User: The target is the large ribosomal RNA subunit accumulation protein YceD from Chromatiaceae.

Target sequence: MSTALPDHIDPWRAAKSGLSFGGELPLERFPRLLEVGIADKGEALARVAYRLEFGRNAELGPILEGWARVRLRLLCQRCLSDFWLDLEAPLALRLVRVEPNAKASESDYETLVVTDDSLDPFELIEDELLLAIPPFPRHPVGECQAPEAASGDRNAMPEPERPSAEDMEQPRHPFAILERLKQQ

Starting nanobody, numbered sequentially: QVQLVESVGGLVQPGDSLRLSCAASGPRSGMKSMAWFRQVPGKEREFVSHISFLDTTNYADSVEGRFTISRDSAKRTVYLQMNTLAPEDTAAYYCAAVTGWHLYGVPEDWVTSWGQGTLVTVSS

Folding the sequences together gives this model.
Amino acid sequence: MSTALPDHIDPWRAAKSGLSFGGELPLERFPRLLEVGIADKGEALARVAYRLEFGRNAELGPILEGWARVRLRLLCQRCLSDFWLDLEAPLALRLVRVEPNAKASESDYETLVVTDDSLDPFELIEDELLLAIPPFPRHPVGECQAPEAASGDRNAMPEPERPSAEDMEQPRHPFAILERLKQQ
Amino acid sequence: QVQLVESVGGLVQPGDSLRLSCAASGPRSGMKSMAWFRQVPGKEREFVSHISFLDTTNYADSVEGRFTISRDSAKRTVYLQMNTLAPEDTAAYYCAAVTGWHLYGVPEDWVTSWGQGTLVTVSS
């Protein structure tokens, strides 16, 4: 059932052979995710669950399908205490050697250009999970109060919530510690 | 950009059922986790239900046991089956695309795309 995830995969051979990978890995294998999260000393870190399925599609050729999942401890941007965030990132990738001239506008697959015969599955999983992090992580409404709201100030959340920019191809940063006082 | 279109709502009697649907289109629209929110005029929009890409579901306490969220991946459509409707369920209902969730719901600012909303009225 569980196959160890190699550091490098030949995606063309994997797709031809229909290889699948799945399991759980310690968060320490994902240094950029580890940097985003908060860990107290002595606390066990979360594990990243994943499934990667290489194959071929009649229309798209080589593809990679799957998902990744992790529970991260983050700093709430409203109350400045921590909370647990569940993230799921689907993977649906068309694998190509060169950027195609045209693409389907309603495809569920994104194009991944692999310019050599080596794909780093750790980096891929990590990239997709990082993109799933909301730009303004916080507890759901009613589960915490802003520090200003604890004093009775009704002005604790005056700005409108902005739409997420992740679906609009902007680079994300998971959150800015230095801006937690007002940048909500 | 994912586009979301809710079905027409309606006027119903207490105890009735109504099913809402939300069709998604655009790039990667079949790969999104989806939620329903509702807003009573004069109040903040509140979380109703969520279904993840992997079919994990969550419900607000006020609707659990009465409402069911589901999806049809082939049709890129999410459904909200609302049973045993009461006047307090009167609201504008919004379909939403999301990327993450808490155990007890989805904060509104984690929504990446909104539908236009559809009115459900339960007569008193």
């Amino acid at each position: 059932m569980s196959t160890a995830l190699p550091d490098h995969i030949d995606p063309w051979r994997a797709a031809k052979s229909g290889l699948s990978f799945g399991g759980e890995l310690p968060l320490e294998r994902f240094p950029r995710l580890l940097e985003v999260g908060i860990a107290d000393k002595g606390e066990a870190l979360a594990r990243v669950a994943y499934r990667l399925e290489f194959g071929r599609n009649a229309e798209l050729g080589p593809i990679l399908e799957g998902w990744a999942r992790v529970r991260l401890r983050l700093l709430c941007q409203r109350c400045l205490s921590d909370f647990w965030l569940d993230l799921e990132a689907p993977l649906a990738l068309r694998l190509v050697r060169v950027e195609p001239n045209a693409k389907a506008s309603e495809s569920d697959y994104e194009t991944l250009v692999v310019t050599d015969d080596s794909l780093d599955p750790f980096e891929l999983i990590e990239d997709e999970l990082l993109l799933a992090i909301p730009p303004f992580p916080r507890h759901p409404v009613g589960e915490c109060q802003a520090p200003e709201a604890a004093s009775g100030d009704r002005n604790a959340m005056p700005e409108p919530e902005r739409p997420s920019a992740e679906d609009m191809e902007q680079p994300r940063h998971p959150f800015a510690i230095l801006e937690r006082l007002k940048q909500q | 950009q994912v586009q979301l279109v809710e079905s027409v709502g309606g006027l119903v009697q207490p105890g009735d059922s109504l099913r809402l649907s939300c069709a998604a289109s655009g790039p990667r629209s079949g790969m999104k986790s989806m939620a329903w929110f509702r807003q009573v005029p004069g109040k903040e929009r509140e979380f109703v239900s969520h279904i993840s890409f992997l079919d994990t579901t969550n419900y607000a306490d006020s609707v659990e046991g009465r409402f069911t969220i589901s999806r049809d991946s082939a049709k890129r459509t999410v459904y909200l089956q609302m049973n045993t409707l009461a006047p307090e369920d009167t609201a504008a209902y919004y379909c939403a695309a999301v990327t993450g969730w808490h155990l007890y719901g989805v904060p509104e600012d984690w929504v990446t795309s909104w539908g236009q909303g559809t009115l459900v009225t339960v007569s008193s």

Model: All structures and binding effects here are computed, not measured.

User: The first trial is G100N. What happens?

Model: It gives a better predicted binder and becomes the incumbent. Gly100 in CDR3 only grazes the target's Asp86, whereas Asn100 hydrogen-bonds to that residue's backbone and rests against Pro134. The added polar side chain seems to outweigh the hydrogen bonds lost at neighbouring Trp101 and His102.

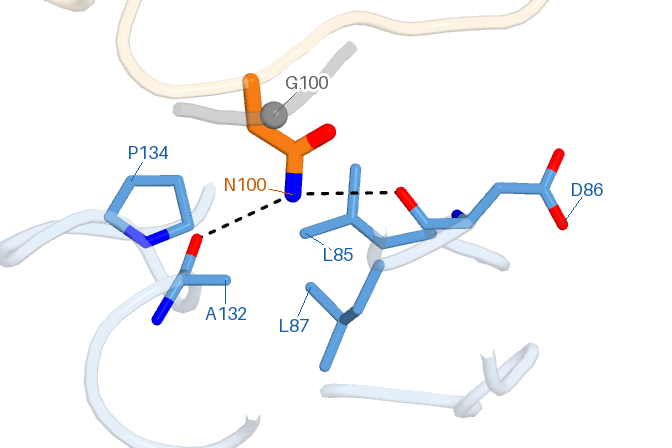
G100N near Asp86 and Pro134, with the old side chain gray, the new one orange and target residues blue. The close-ups each come from a single predicted structure, whose polar contacts are dashed; the text counts only contacts that most of the models share.

User: What about M31K/S52W/L54Y/N100T?

Model: This is predicted to be severely damaging, leaving no reliable pose. In the incumbent, Met31 lies against the target's Pro90 and Ala92, Ser52 hydrogen-bonds to Glu88, and Leu54 meets Trp67. Bulkier CDR2 residues may not fit, but no single change can be blamed.

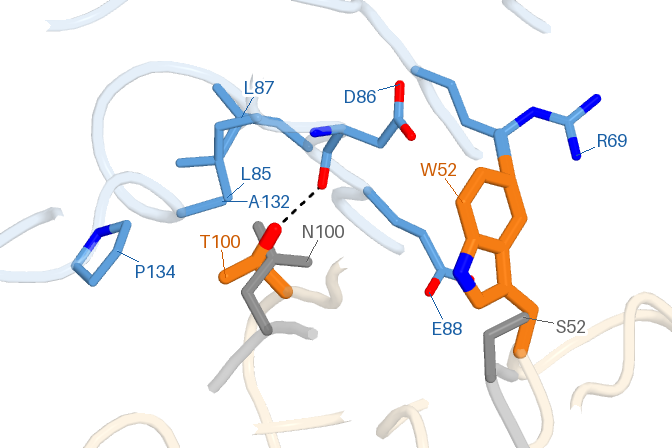
N100T and S52W, with target Asp86, Glu88 and Pro134.

User: And H102D?

Model: It is a far poorer predicted binder, again without a trustworthy pose. His102 in CDR3 sits against the target's Phe83, His139 and Pro140 and hydrogen-bonds to the Arg138 backbone. A short, charged side chain may suit that largely nonpolar patch badly.

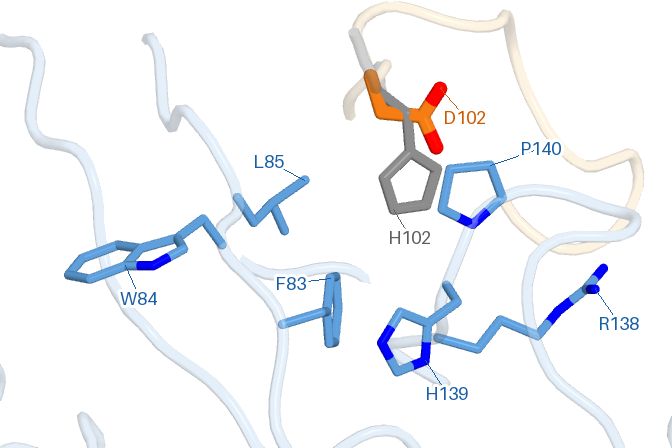
H102D, with target Phe83, His139 and Pro140.

User: How does G30R/W101V/H102N fare?

Model: The combination is predicted to be strongly advantageous and is carried forward. The pose shifts, and Arg30 in CDR1 replaces glycine's backbone hydrogen bond to the target's Asp108 with a salt bridge. Val101 lies against Leu85, where tryptophan met Glu88. Asn102 leaves the histidine's patch and pairs backbone to backbone with Asp86, while Asn100 does likewise with Glu88. This pairing along a target strand may explain the gain, though the changes share the credit.

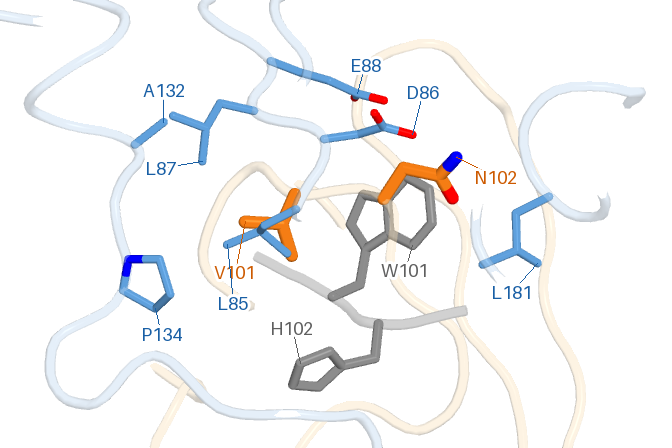
H102N and W101V by target Leu85, Asp86 and Glu88, with the old binder laid onto the new pose.

User: What does G26M/P27K/R30Y/T99Y do?

Model: Predicted binding is much poorer. The pose moves, Tyr30 makes no lasting contact in place of the salt bridge to the target's Asp108, and Arg28 stops resting on Glu110. Met26 and Lys27 offer little. Tyr99 reaches Pro135 as well as Pro134, apparently too little to offset the looser CDR1.

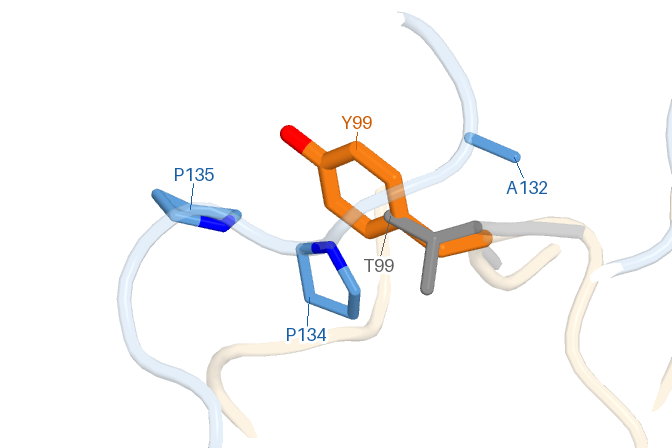
T99Y, with target Ala132, Pro134 and Pro135.

User: What about T99E alone?

Model: The change is predicted to be very damaging. Thr99 in CDR3 rests on the target's Pro134, but Glu99 finds no stable partner. The pose shifts, and the binder's Gly105 and Pro107 lose Val141. In this sequence, glutamate seems to unsettle the loop's placement.

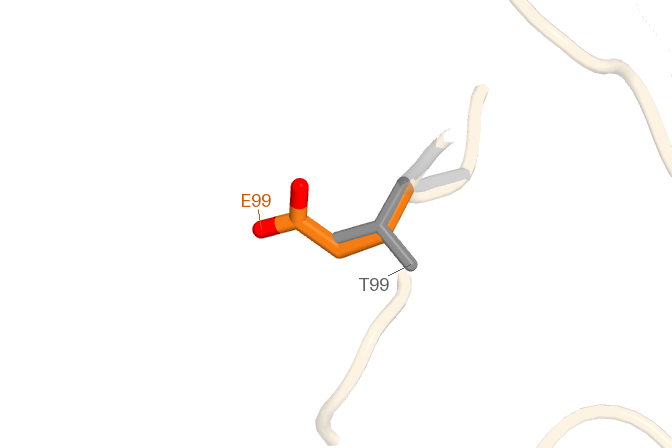
T99E, with the old binder laid onto the new pose and no target residue close enough to draw.

User: And R28K/L54I/T57I?

Model: That makes a much poorer predicted binder. Lys28 keeps arginine's salt bridge to the target's Glu110 but loses the backbone pairing with Ser107. Ile54 loses Arg69, and neither it nor Phe53 retains a backbone hydrogen bond to Glu88. Position 57 stays out of contact. The lost hydrogen bonds are a plausible cause.

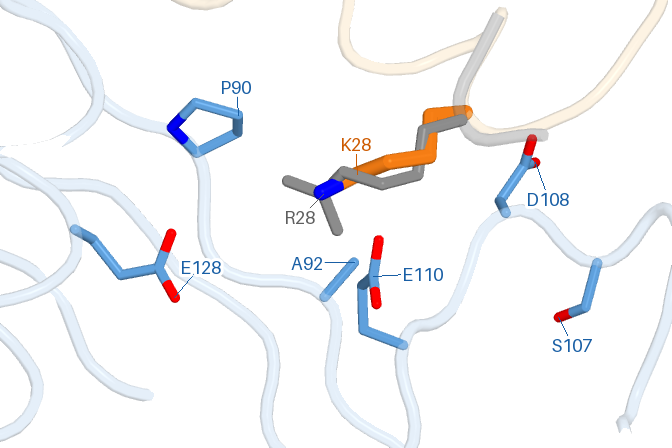
R28K, with target Ser107, Asp108 and Glu110.

User: How about S33V/T56W?

Model: The pair is predicted to be highly damaging, and no dependable pose emerges. Ser33 in CDR1 only brushes the target's Glu88, and Thr56 in CDR2 has no lasting contact. Lost contacts therefore explain little, although larger nonpolar groups might crowd the site.

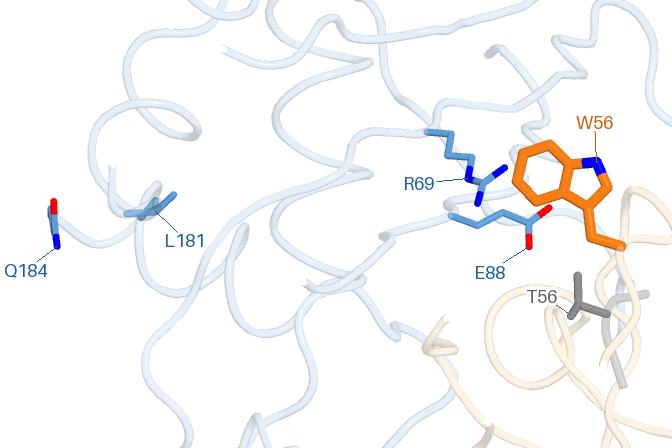
T56W, with target Arg69 and Glu88.

User: What comes of N102L/Y104I?

Model: A poorer predicted binder results. Leu102 keeps the backbone pairing with the target's Asp86 and adds contact with Glu88, while Ile104, like tyrosine, hardly reaches Pro140. The contacts don't explain the drop, though leucine may be ill suited to acidic neighbours.

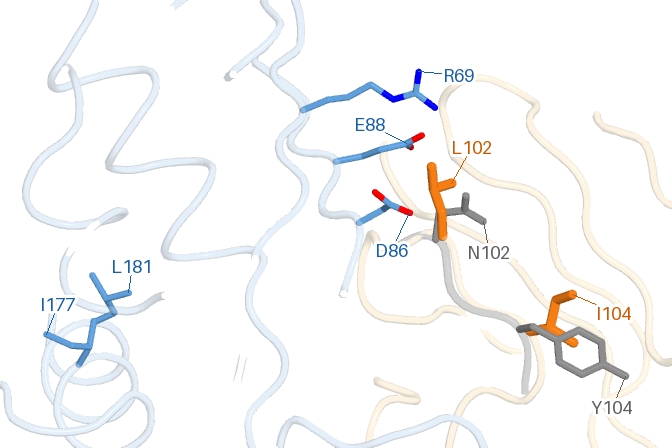
N102L and Y104I, with target Arg69, Asp86 and Glu88.

User: And V101G/Y104E?

Model: Together they are predicted to be very damaging. Glycine gives up most of valine's hydrophobic contact with the target's Leu85, and Glu104 brings a negative charge close to Glu143, likely causing repulsion. The binder's Phe53 also loses its hydrogen bond to Glu88.

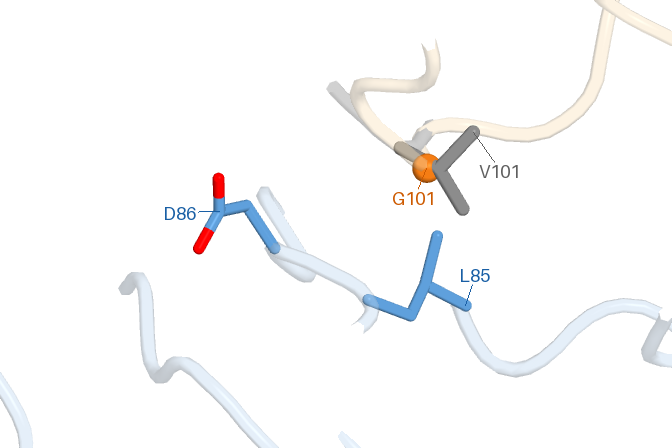
V101G by target Leu85 and Asp86, with the old binder laid onto the new pose.

User: What does R28H/G105R give?

Model: It gives a poorer predicted binder. His28 hydrogen-bonds to the backbone of the target's Asp108 but lacks arginine's salt bridge with Glu110. Arg105 leans on Val141 without the backbone pairing that glycine makes there. Either loss could matter.

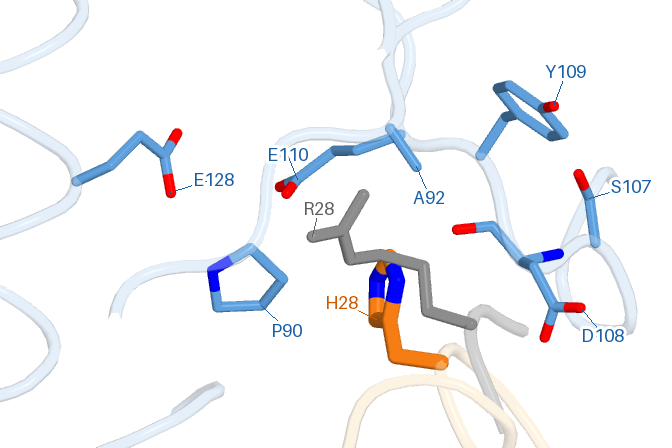
R28H, with target Asp108, Tyr109 and Glu110.

User: How does T56N/Y104S turn out?

Model: This is a better predicted binder and the new incumbent. Unlike threonine, Asn56 hydrogen-bonds to the target's Glu88. Small, neutral Ser104 just skims Pro140 and Glu143, and Arg28 gains a hydrogen bond to the Asp108 backbone. The added bonds may account for the gain, but neither change is tested alone.

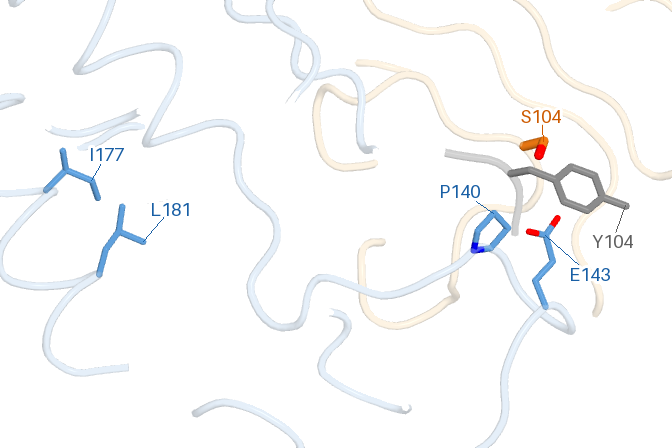
Y104S, with target Pro140 and Glu143.

User: What about R28H/N100K?

Model: Predicted binding is far poorer, with no credible pose. The changes strike two anchors together: Arg28, which hydrogen-bonds to the target's Ser107 and Asp108, and Asn100, which pairs with the Glu88 backbone. Their separate effects are unknown.

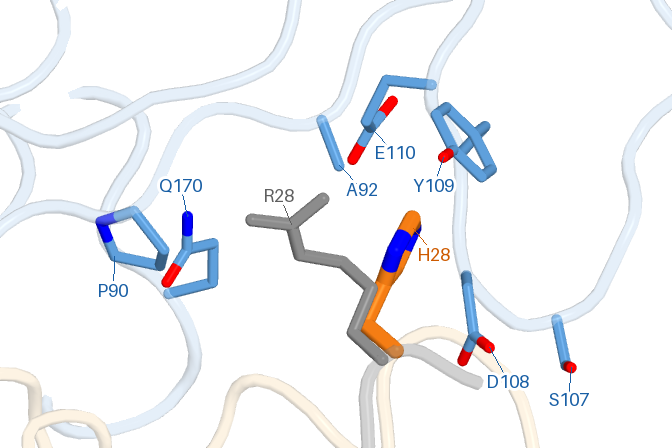
R28H, with target Ser107, Asp108 and Glu110.

User: And R30S/N100P?

Model: These changes are predicted to be strongly damaging. Ser30 trades the salt bridge with the target's Asp108 for a hydrogen bond. Pro100 keeps the Glu88 backbone pairing and adds contact with Pro90 and Ala132. The contacts hardly explain so large a fall, but proline may strain CDR3.

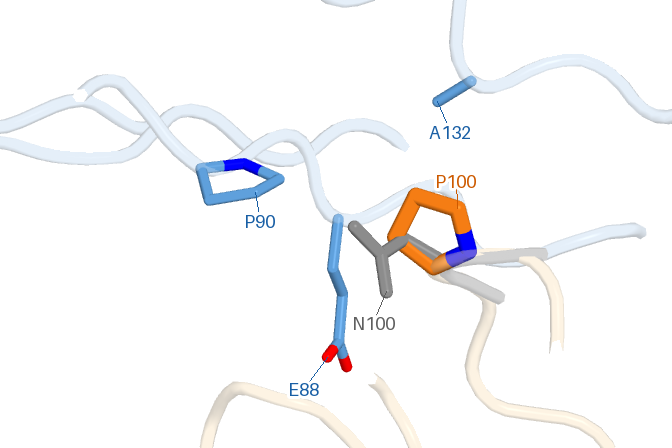
N100P, with target Glu88, Pro90 and Ala132.

User: What happens with G26P/S29N/N102F?

Model: The result is a poorer predicted binder. Pro26 remains peripheral, and Phe102 preserves the pairing with the target's Asp86. However, Asn29 loses serine's backbone hydrogen bond to Asp108, Arg28 loses Glu110, and Met31 loses Ala92, suggesting that CDR1 sits less snugly.

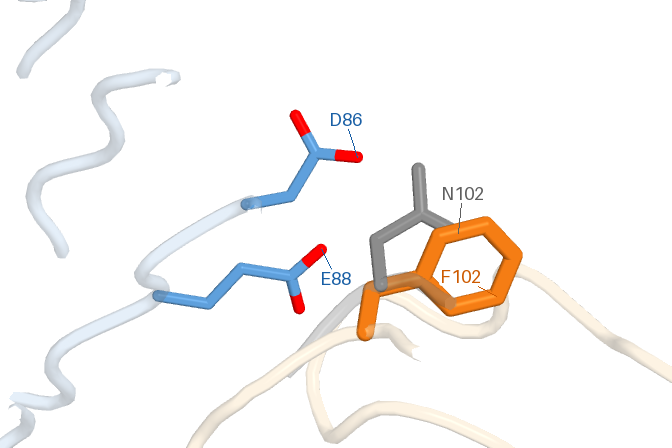
N102F, with target Asp86 and Glu88.

User: How about R30H/K32Y/T99E/T112H?

Model: The set is predicted to be advantageous and is kept. His30 still rests on the target's Asp108, without the salt bridge. Glu99 holds threonine's contact with Pro134, and positions 32 and 112 have no lasting contact before or after. The contacts don't explain the gain. Since T99E alone is predicted to be very damaging in an earlier incumbent, its effect seems to depend on the surrounding sequence.

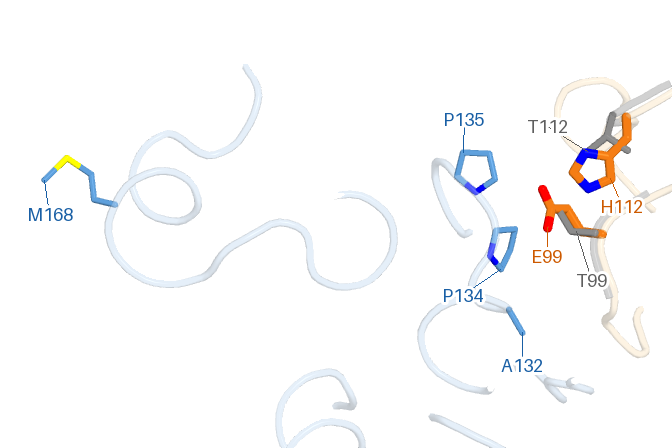
T99E and T112H, with target Ala132, Pro134 and Pro135.

User: Which design is best overall, and what does this target want?

Model: The best is that last incumbent, a far better predicted binder than the start, with a confidently modelled interface.

Its sequence: QVQLVESVGGLVQPGDSLRLSCAASGPRSHMYSMAWFRQVPGKEREFVSHISFLDNTNYADSVEGRFTISRDSAKRTVYLQMNTLAPEDTAAYYCAAVENVNLSGVPEDWVHSWGQGTLVTVSS

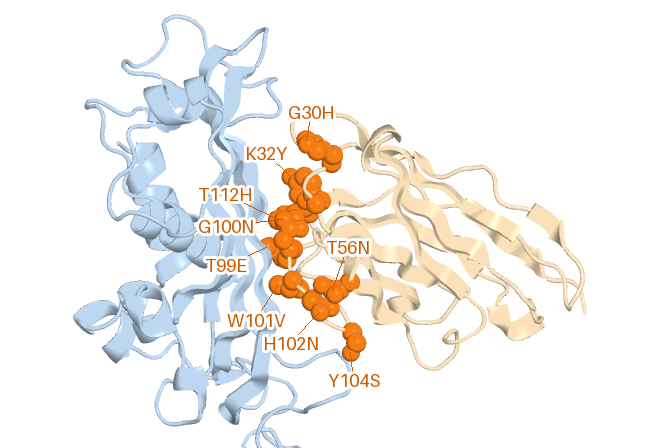
The final complex, with the target pale blue, the binder pale orange and side chains that differ from the start as orange spheres.

The predictions favor a binder that follows the target strand from Leu85 to Glu88. In CDR3, Asn100 and Asn102 pair with its backbone, and hydrophobic Val101 covers Leu85. In CDR2, small polar Ser52 and Asn56 hydrogen-bond to Glu88, while nonpolar Phe53 and Leu54 cover Pro90 and Trp67.

On one flank, long, basic Arg28 and framework Arg76 suit the acidic loop around the target's Asp108, with arginine or histidine at binder position 30. On the other, Gly105 pairs with the target's Val141, Asp109 forms a salt bridge with Arg138, and Trp110 covers Pro134 and Pro137.

Mostly on the evidence of combined changes, the predictions disfavor replacing Arg28 or Asn100, putting aromatic bulk at 52, 54 or 56, shrinking Val101 to glycine, and placing acidic or large hydrophobic side chains at 102. Position 104, near the target's Glu143, appears best kept small and uncharged.